Mutating a minibinder against 7,8-dihydroneopterin aldolase

The target is 7,8-dihydroneopterin aldolase: MNEDMIVLAGMVFYGFHGVDSDEQALGQRFIVDLEVHMDLEPAGRSDDIRHTVNYSRLFGTVREVVEGKSVKLLETLADRIATEILDRFPAQATRVRVKKPDPPIKGSILDYAGVEVYRRRSGSA

The starting binder is: SYRQEQIEEAEEEIERLEKFLQKFEKLLEENGPDSSKGKIILKNIKDVLEDMEMYARMIRELRRQQ

This is the structural model for those sequences.
């Protein structure tokens, strides 16, 4: 099984997602890591951009979701990002990690709280 | 030119960040800087300003290469 992927890591956005009312009202920084799983051999062999995916379009797709309508759960946000990636790009699968570097966890010292989802393109049409 | 396009893109990102900054500054005024909510808002402002400075440095470097 080919494990090739395109990676966009550490994408920074600002949004108003969260269950906590302060999160919804005041906003916070979100960091997104994205893997787009697809066979990269055709692009690598041909040096032809038609065989790969535009990084700017991937970033723009993630931005649209994160800066769009507020949601309560990081699970929902990550799921929505993954759905849009699979809908708009020829990915076999995608992995999405959404991080809150400043989570509203009283007394905590940590780098972030987050969720990560893995979604595969359905074999059924 | 390619370099000029990169400068314009970074300027657009600064403009986007300025809109967030304005929103956070309004929230700070409404909540006060000495409140628990004010501390959260001040962190957001600090973060946005750091991001804006990163883009400003990129623009200065690109212009130096001209």
């Amino acid at each position: 099984m080919n494990e090739d992927m395109i990676v966009l890591a550490g994408m920074v956005f600002y949004g108003f997602h969260g269950v906590d009312s302060d999160e919804q009202a005041l906003g916070q920084r979100f960091i997104v890591d994205l893997e787009v799983h697809m066979d990269l051999e055709p692009a690598g062999r041909s040096d032809d951009i038609r065989h790969t995916v535009n990084y700017s379009r991937l970033f723009g797709t993630v931005r649209e979701v994160v800066e769009g309508k507020s949601v309560k759960l990081l699970e929902t946000l990550a799921d929505r990002i993954a759905t849009e990636i699979l809908d708009r790009f020829p990915a076999q699968a995608t992995r999405v990690r959404v991080k809150k570097p400043d989570p509203p966890i009283k007394g905590s010292i940590l780098d972030y709280a987050g969720v990560e989802v893995y979604r595969r393109r359905s074999g059924s049409a | 030119s390619y370099r000029q396009e990169q400068i314009e893109e970074a300027e657009e990102e600064i403009e986007r960040l300025e809109k967030f900054l304005q929103k956070f500054e309004k929230l700070l005024e409404e909540n006060g800087p000495d409140s628990s909510k004010g501390k959260i808002i001040l962190k957001n402002i600090k973060d946005v300003l750091e991001d804006m400075e990163m883009y400003a440095r990129m623009i200065r470097e690109l212009r130096r290469q001209q």

All structures and binding effects described here come from computation, not experiment.

The first mutant carries p.Phe20Leu, p.Leu27Phe, p.Ile40Tyr and p.Lys43Phe. In the starting binder, Phe20 rests against target Tyr14 and Glu67, Leu27 and Ile40 meet target Leu26, and Lys43 forms a salt bridge with target Asp102. The predicted effect is strongly negative. No reliable bound structure emerges to explain why, and the start remains the incumbent, the best design so far and the parent of the next mutant.

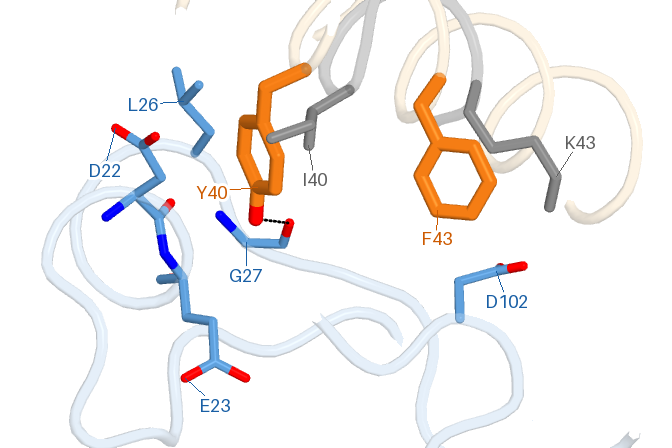
Mutations p.Ile40Tyr and p.Lys43Phe near target Leu26 and Asp102, with old side chains gray, new ones orange and target residues blue. Dashes in these pictures mark polar contacts in a single prediction; some don't hold up in repeat predictions, and the text doesn't count them.

Next, p.Leu27Val and p.Lys37Trp alter neighbors of target Leu26; binder Lys37 also pairs with target Asp22. This is a much poorer predicted binder. Its placement is uncertain, but tryptophan cannot keep the charge pairing, which may contribute.

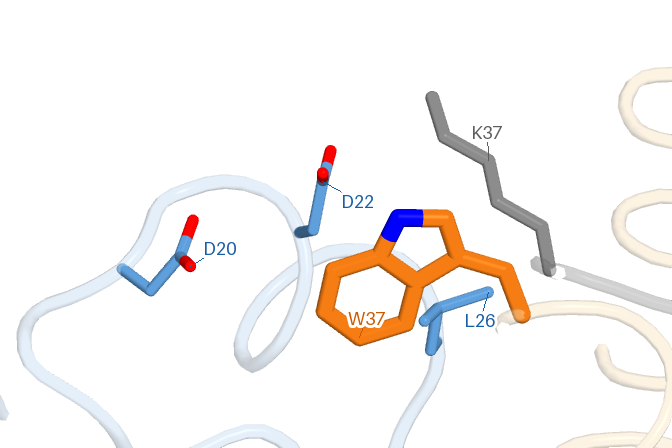
Mutation p.Lys37Trp near target Asp22 and Leu26.

Mutations p.Phe20Asp and p.Asp47Thr replace residues that contact target Tyr14 from the first and second helices, respectively. They are predicted to weaken binding greatly. Thr47 hydrogen-bonds to that tyrosine, but Asp20 only grazes it, suggesting that a small, charged side chain substitutes poorly for a nonpolar ring.

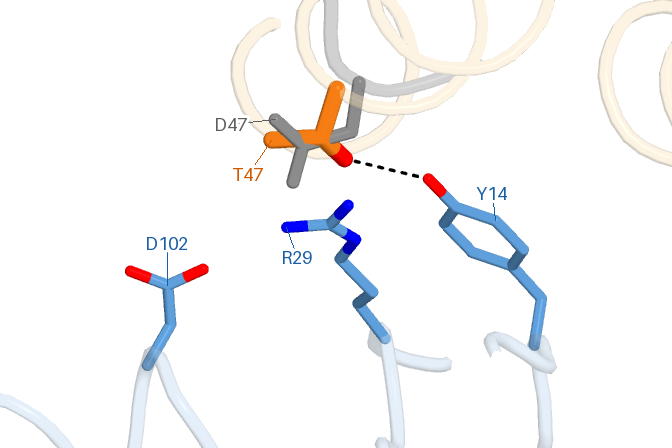
Mutation p.Asp47Thr near target Tyr14, Arg29 and Asp102.

With p.Ile40Tyr and p.Val48Trp, aromatic rings replace branched side chains lying against target Leu26 and Tyr14, respectively. Predicted binding weakens sharply. The complex cannot be modelled with confidence, so crowding by the rings is only a possibility.

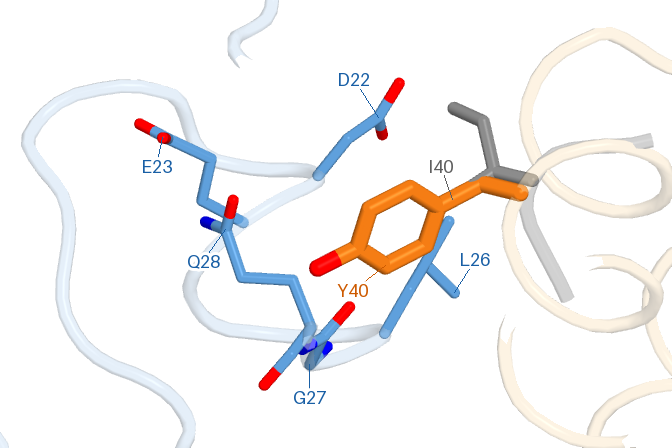
Mutation p.Ile40Tyr, overlaid on the earlier design's pose, near target Asp22 and Leu26.

The pair p.Glu13Lys and p.Asp51Trp replaces acids that form salt bridges with target Arg63 and Arg29, respectively. The mutant is a far poorer predicted binder. No dependable pose results, though depriving these arginines of their partners is a plausible cause.

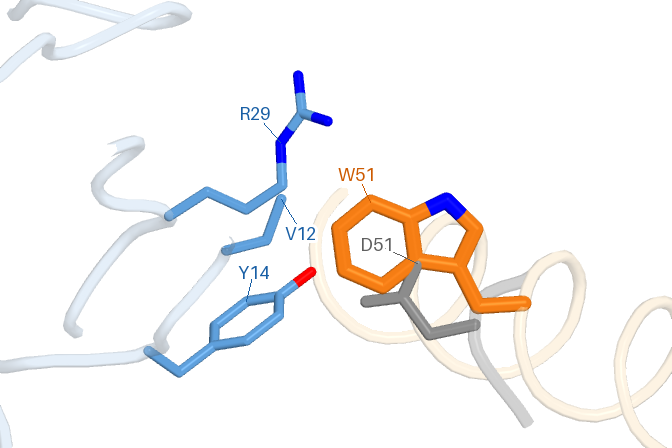
Mutation p.Asp51Trp near target Tyr14 and Arg29.

Another mutant combines p.Phe20Pro, p.Leu27Pro, p.Ile41Val and p.Asn44Val. The old residues contact target Tyr14 and Leu26, with Asn44 hydrogen-bonding to the target backbone at Leu26 and Gly27. The predicted effect is severely negative. The interface is unresolved; proline lacks the amide hydrogen used in helical bonding and may disrupt the first helix.

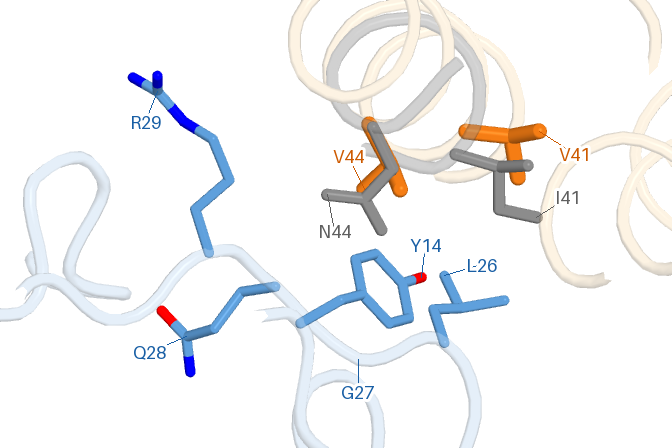
Mutations p.Asn44Val and p.Ile41Val near target Leu26 and Gly27.

Mutations p.Phe20Val and p.Asp47Tyr return to target Tyr14, where binder Asp47 also touches target Arg29 and lies near the like charge of target Asp102. They are predicted to weaken binding. Tyr47 gains a hydrogen bond to Asp102, while Val20 keeps Tyr14 but loses target Glu67. Lost packing may outweigh the relief of repulsion.

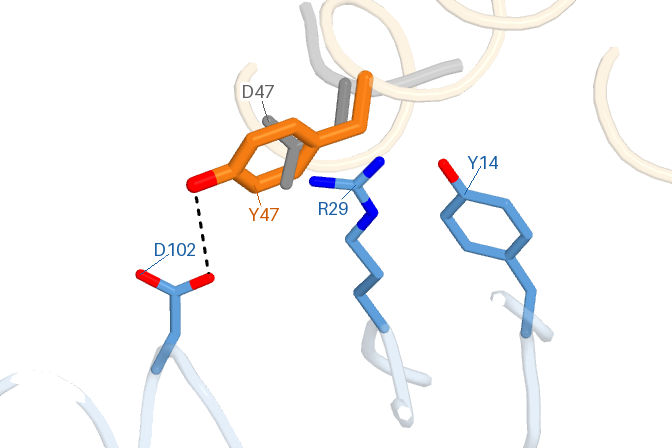
Mutation p.Asp47Tyr near target Tyr14, Arg29 and Asp102.

Along the first helix, p.Glu13Lys, p.Arg16Pro, p.Phe20Asn and p.Lys23Arg change partners of target Arg63, Glu67, Tyr14 and Phe16, respectively. A much poorer predicted binder results. Lys13 now touches target Phe59, and Pro16 scarcely reaches Glu67. The lost salt bridges and a proline within the helix are likely liabilities.

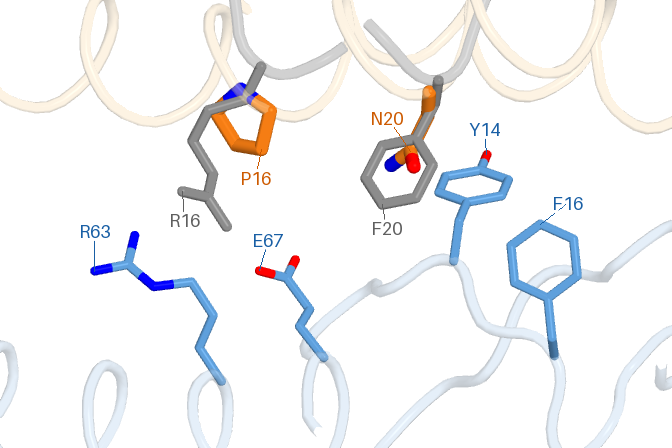
Mutations p.Arg16Pro and p.Phe20Asn near target Tyr14, Arg63 and Glu67.

In the next mutant, p.Phe20Ile changes a contact with target Tyr14, while p.Lys37Tyr, p.Ile40Tyr and p.Asn44Gln change residues around target Leu26. The set is predicted to weaken binding substantially. Without a trustworthy pose, the contacts offer no explanation.

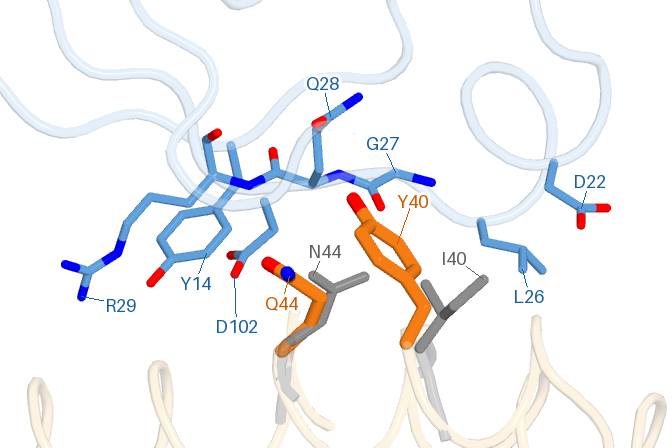
Mutations p.Asn44Gln and p.Ile40Tyr, overlaid on the earlier design's pose, near target Leu26 and Gly27.

Mutations p.Leu17Tyr, p.Ile40Arg, p.Lys43Asn and p.Asp51Asn replace partners of target Tyr14, Leu26, Asp102 and Arg29, respectively. Their predicted effect is strongly negative. Binder Arg40 and Glu9 gain salt bridges to target Asp22 and Arg63, but binder positions 13, 43 and 51 lose theirs. The new pairings apparently do not compensate.

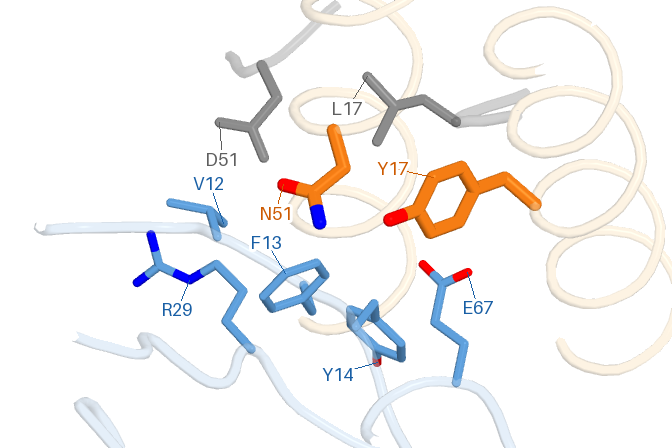
Mutations p.Asp51Asn and p.Leu17Tyr near target Tyr14 and Arg29.

With p.Glu13Lys and p.Val48Met, the charge facing target Arg63 reverses and a side chain against target Tyr14 lengthens. Predicted binding is far weaker. The binding geometry is uncertain, and either repulsion or crowding could be responsible.

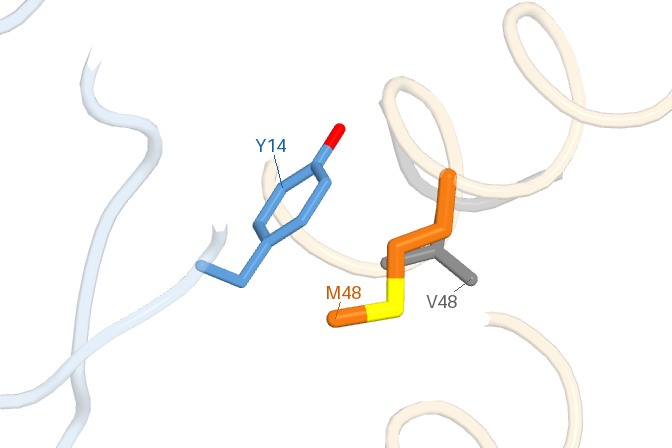
Mutation p.Val48Met near target Tyr14.

The mutations p.Arg16Lys, p.Leu17Met, p.Phe20Leu and p.Lys23Arg preserve charge or hydrophobicity in residues facing target Arg63, Glu67, Tyr14 and Phe16. This mutant is a much poorer predicted binder. Met17 makes no lasting contact, Leu20 loses target Glu67, and binder Leu27 loses its packing against target Leu26. Shape seems to matter as well as chemical class.

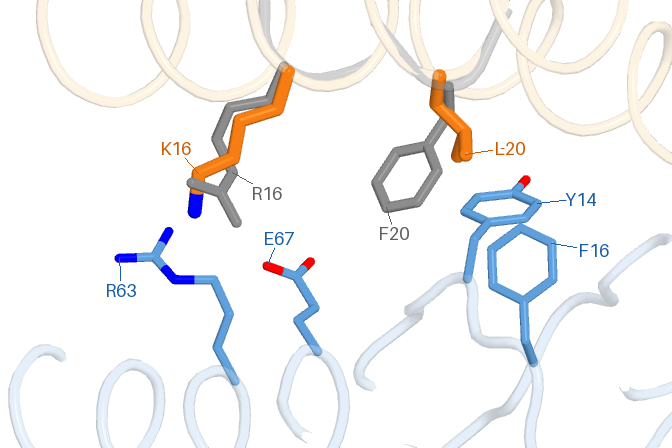
Mutations p.Arg16Lys and p.Phe20Leu near target Tyr14, Arg63 and Glu67.

Next come p.Arg16Lys and p.Asp47His. Binder Arg16 pairs with target Glu67 beside target Arg63, and Asp47 lies against target Tyr14 and Arg29. The predicted effect is large and negative. His47 hydrogen-bonds to target Asp102, but Lys16 loses the salt bridge while staying near Arg63, perhaps leaving that repulsion unbalanced.

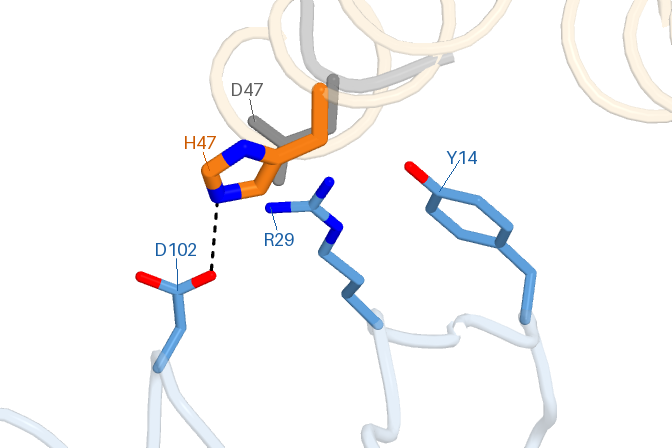
Mutation p.Asp47His near target Tyr14, Arg29 and Asp102.

Mutations p.Arg16His and p.Met54Lys replace the arginine beside target Arg63 and Glu67 and a methionine with no persistent target contact. They are predicted to strengthen binding, and this mutant becomes the incumbent. His16 touches both target residues and hydrogen-bonds to Glu67, while Lys54 approaches the like charge of target Arg29. Histidine, being mostly neutral, plausibly relieves repulsion from Arg63, although neither mutation is tested alone.

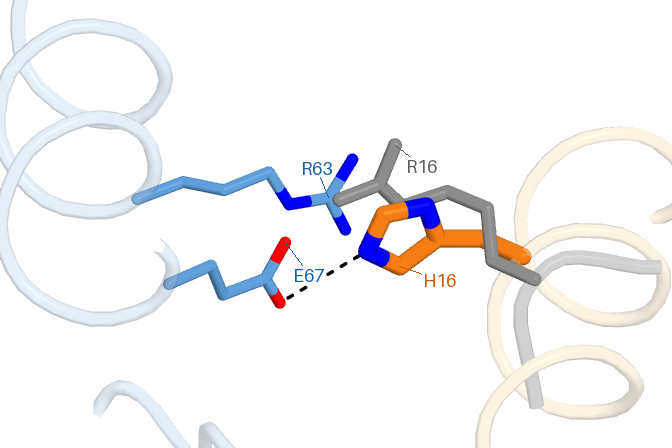
Mutation p.Arg16His near target Arg63 and Glu67.

On this background, p.Glu13Leu, p.Phe20Leu, p.Asn31Tyr and p.Asp51Gly alter contacts with target Arg63, Tyr14, Leu26 (a faint one) and Arg29, respectively. Predicted binding weakens greatly. No convincing complex is found; the removal of acids, lost aromatic packing and glycine's low helix propensity could all contribute.

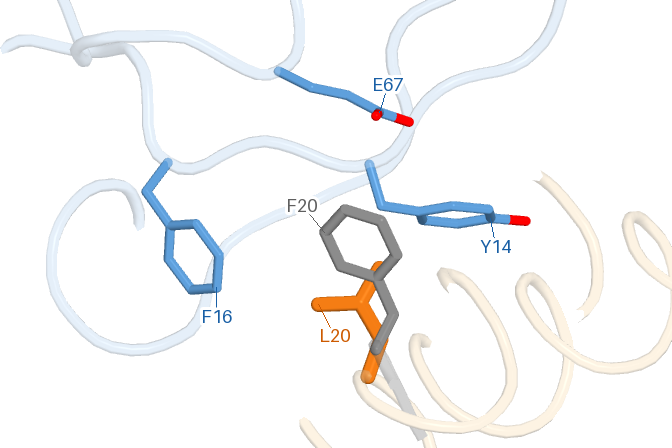
Mutation p.Phe20Leu near target Tyr14, Phe16 and Glu67.

Another mutant joins p.Leu17Ala and p.Phe20Val, at contacts with target Tyr14, to p.Leu27Arg and p.Asn31Thr, beside target Leu26. It is a far poorer predicted binder than the incumbent. Arg27 reaches target Phe16 and the backbone of target Ala25, but Ala17 loses contact and binder Val48 loses its backbone hydrogen bond to Tyr14. The smaller side chains probably hold that tyrosine less snugly.

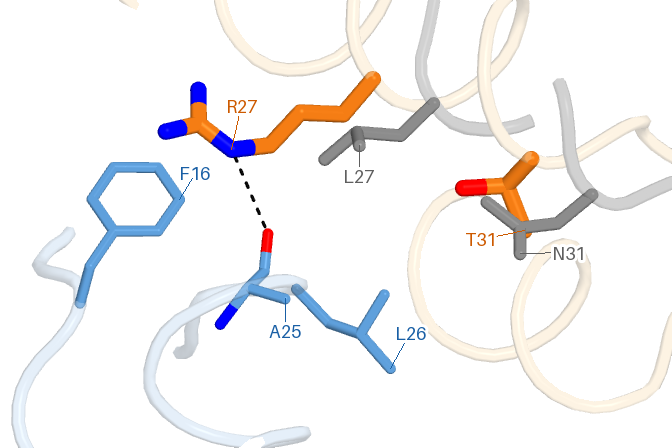
Mutations p.Leu27Arg and p.Asn31Thr near target Phe16, Ala25 and Leu26.

Now consider p.Glu9Asp, p.Glu13Asn, p.Asn31His and p.Ile41Val. Binder Glu9 has no stable target partner, Glu13 pairs with target Arg63, and Asn31 brushes target Leu26, against which Ile41 rests. The predicted effect is positive, making this mutant the incumbent. Asp9 hydrogen-bonds to target Ser56. Asn13 touches target Phe59 and hydrogen-bonds to Arg63, which gains a salt bridge from binder Glu12. His31 and Val41 keep their predecessors' contacts, and binder Phe20 adds target Phe16. The wider polar network may explain the gain, though the credit cannot be divided.

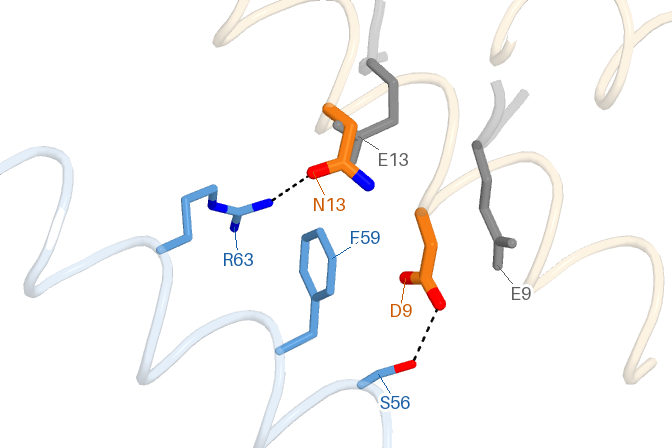
Mutations p.Glu13Asn and p.Glu9Asp near target Ser56, Phe59 and Arg63.

Mutations p.Lys23Phe, p.His31Ile, p.Lys43Asn and p.Asp51Gln change residues that touch target Phe16, skim target Leu26, and pair with target Asp102 and Arg29, respectively. They are predicted to weaken binding. Phe23 retains its contact, Asn43 hardly reaches Asp102, and Gln51 meets target Val12. Binder Asp47 now pairs with Arg29, but that may not offset the lost salt bridges and the lost packing of binder Phe24 against target Tyr14.

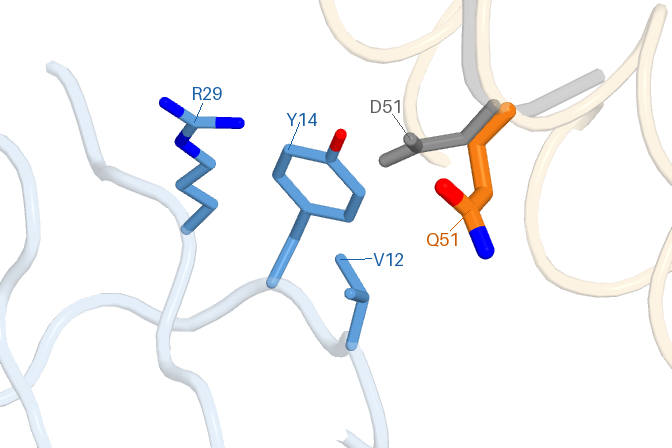
Mutation p.Asp51Gln near target Val12, Tyr14 and Arg29.

The best design overall, a far better predicted binder than the start, carries p.Glu9Asp, p.Glu13Asn, p.Arg16His, p.Asn31His, p.Ile41Val and p.Met54Lys: SYRQEQIEDAEENIEHLEKFLQKFEKLLEEHGPDSSKGKIVLKNIKDVLEDMEKYARMIRELRRQQ

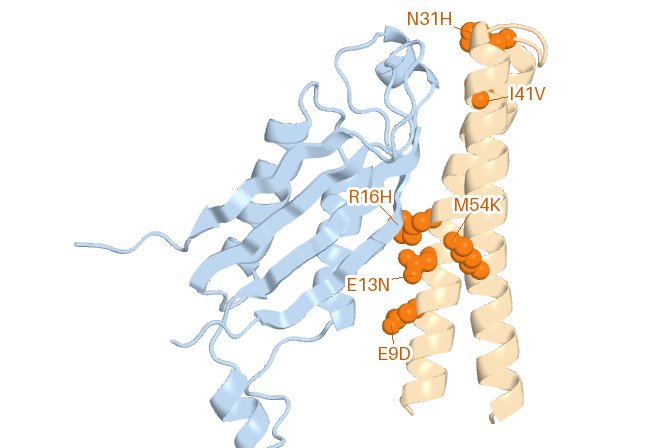
The final complex, with the target pale blue, the binder pale orange and side chains that differ from the start as orange spheres.

The predictions favor a binder that fits nonpolar side chains around target Tyr14: Leu17, Phe20, Phe24 and a compact Val48, with the phenylalanines also covering target Phe16. Target Leu26 suits aliphatic residues at binder positions 27, 40 and 41, with Asn44 bonding to the target backbone. Around this core, they favor keeping binder Lys37, Lys43 and Asp51 opposite target Asp22, Asp102 and Arg29. Along the target helix bearing Ser56, Arg63 and Glu67, they favor hydrogen-bonding residues at binder positions 9, 13 and 16, supported by Glu12.

Because every mutant combines mutations, the cautions for single positions are inferences. The predictions argue against helical prolines, smaller replacements for Phe20, bulky residues at binder positions 40 and 48, positive charge facing target Arg63, and removing salt bridges without supplying another partner.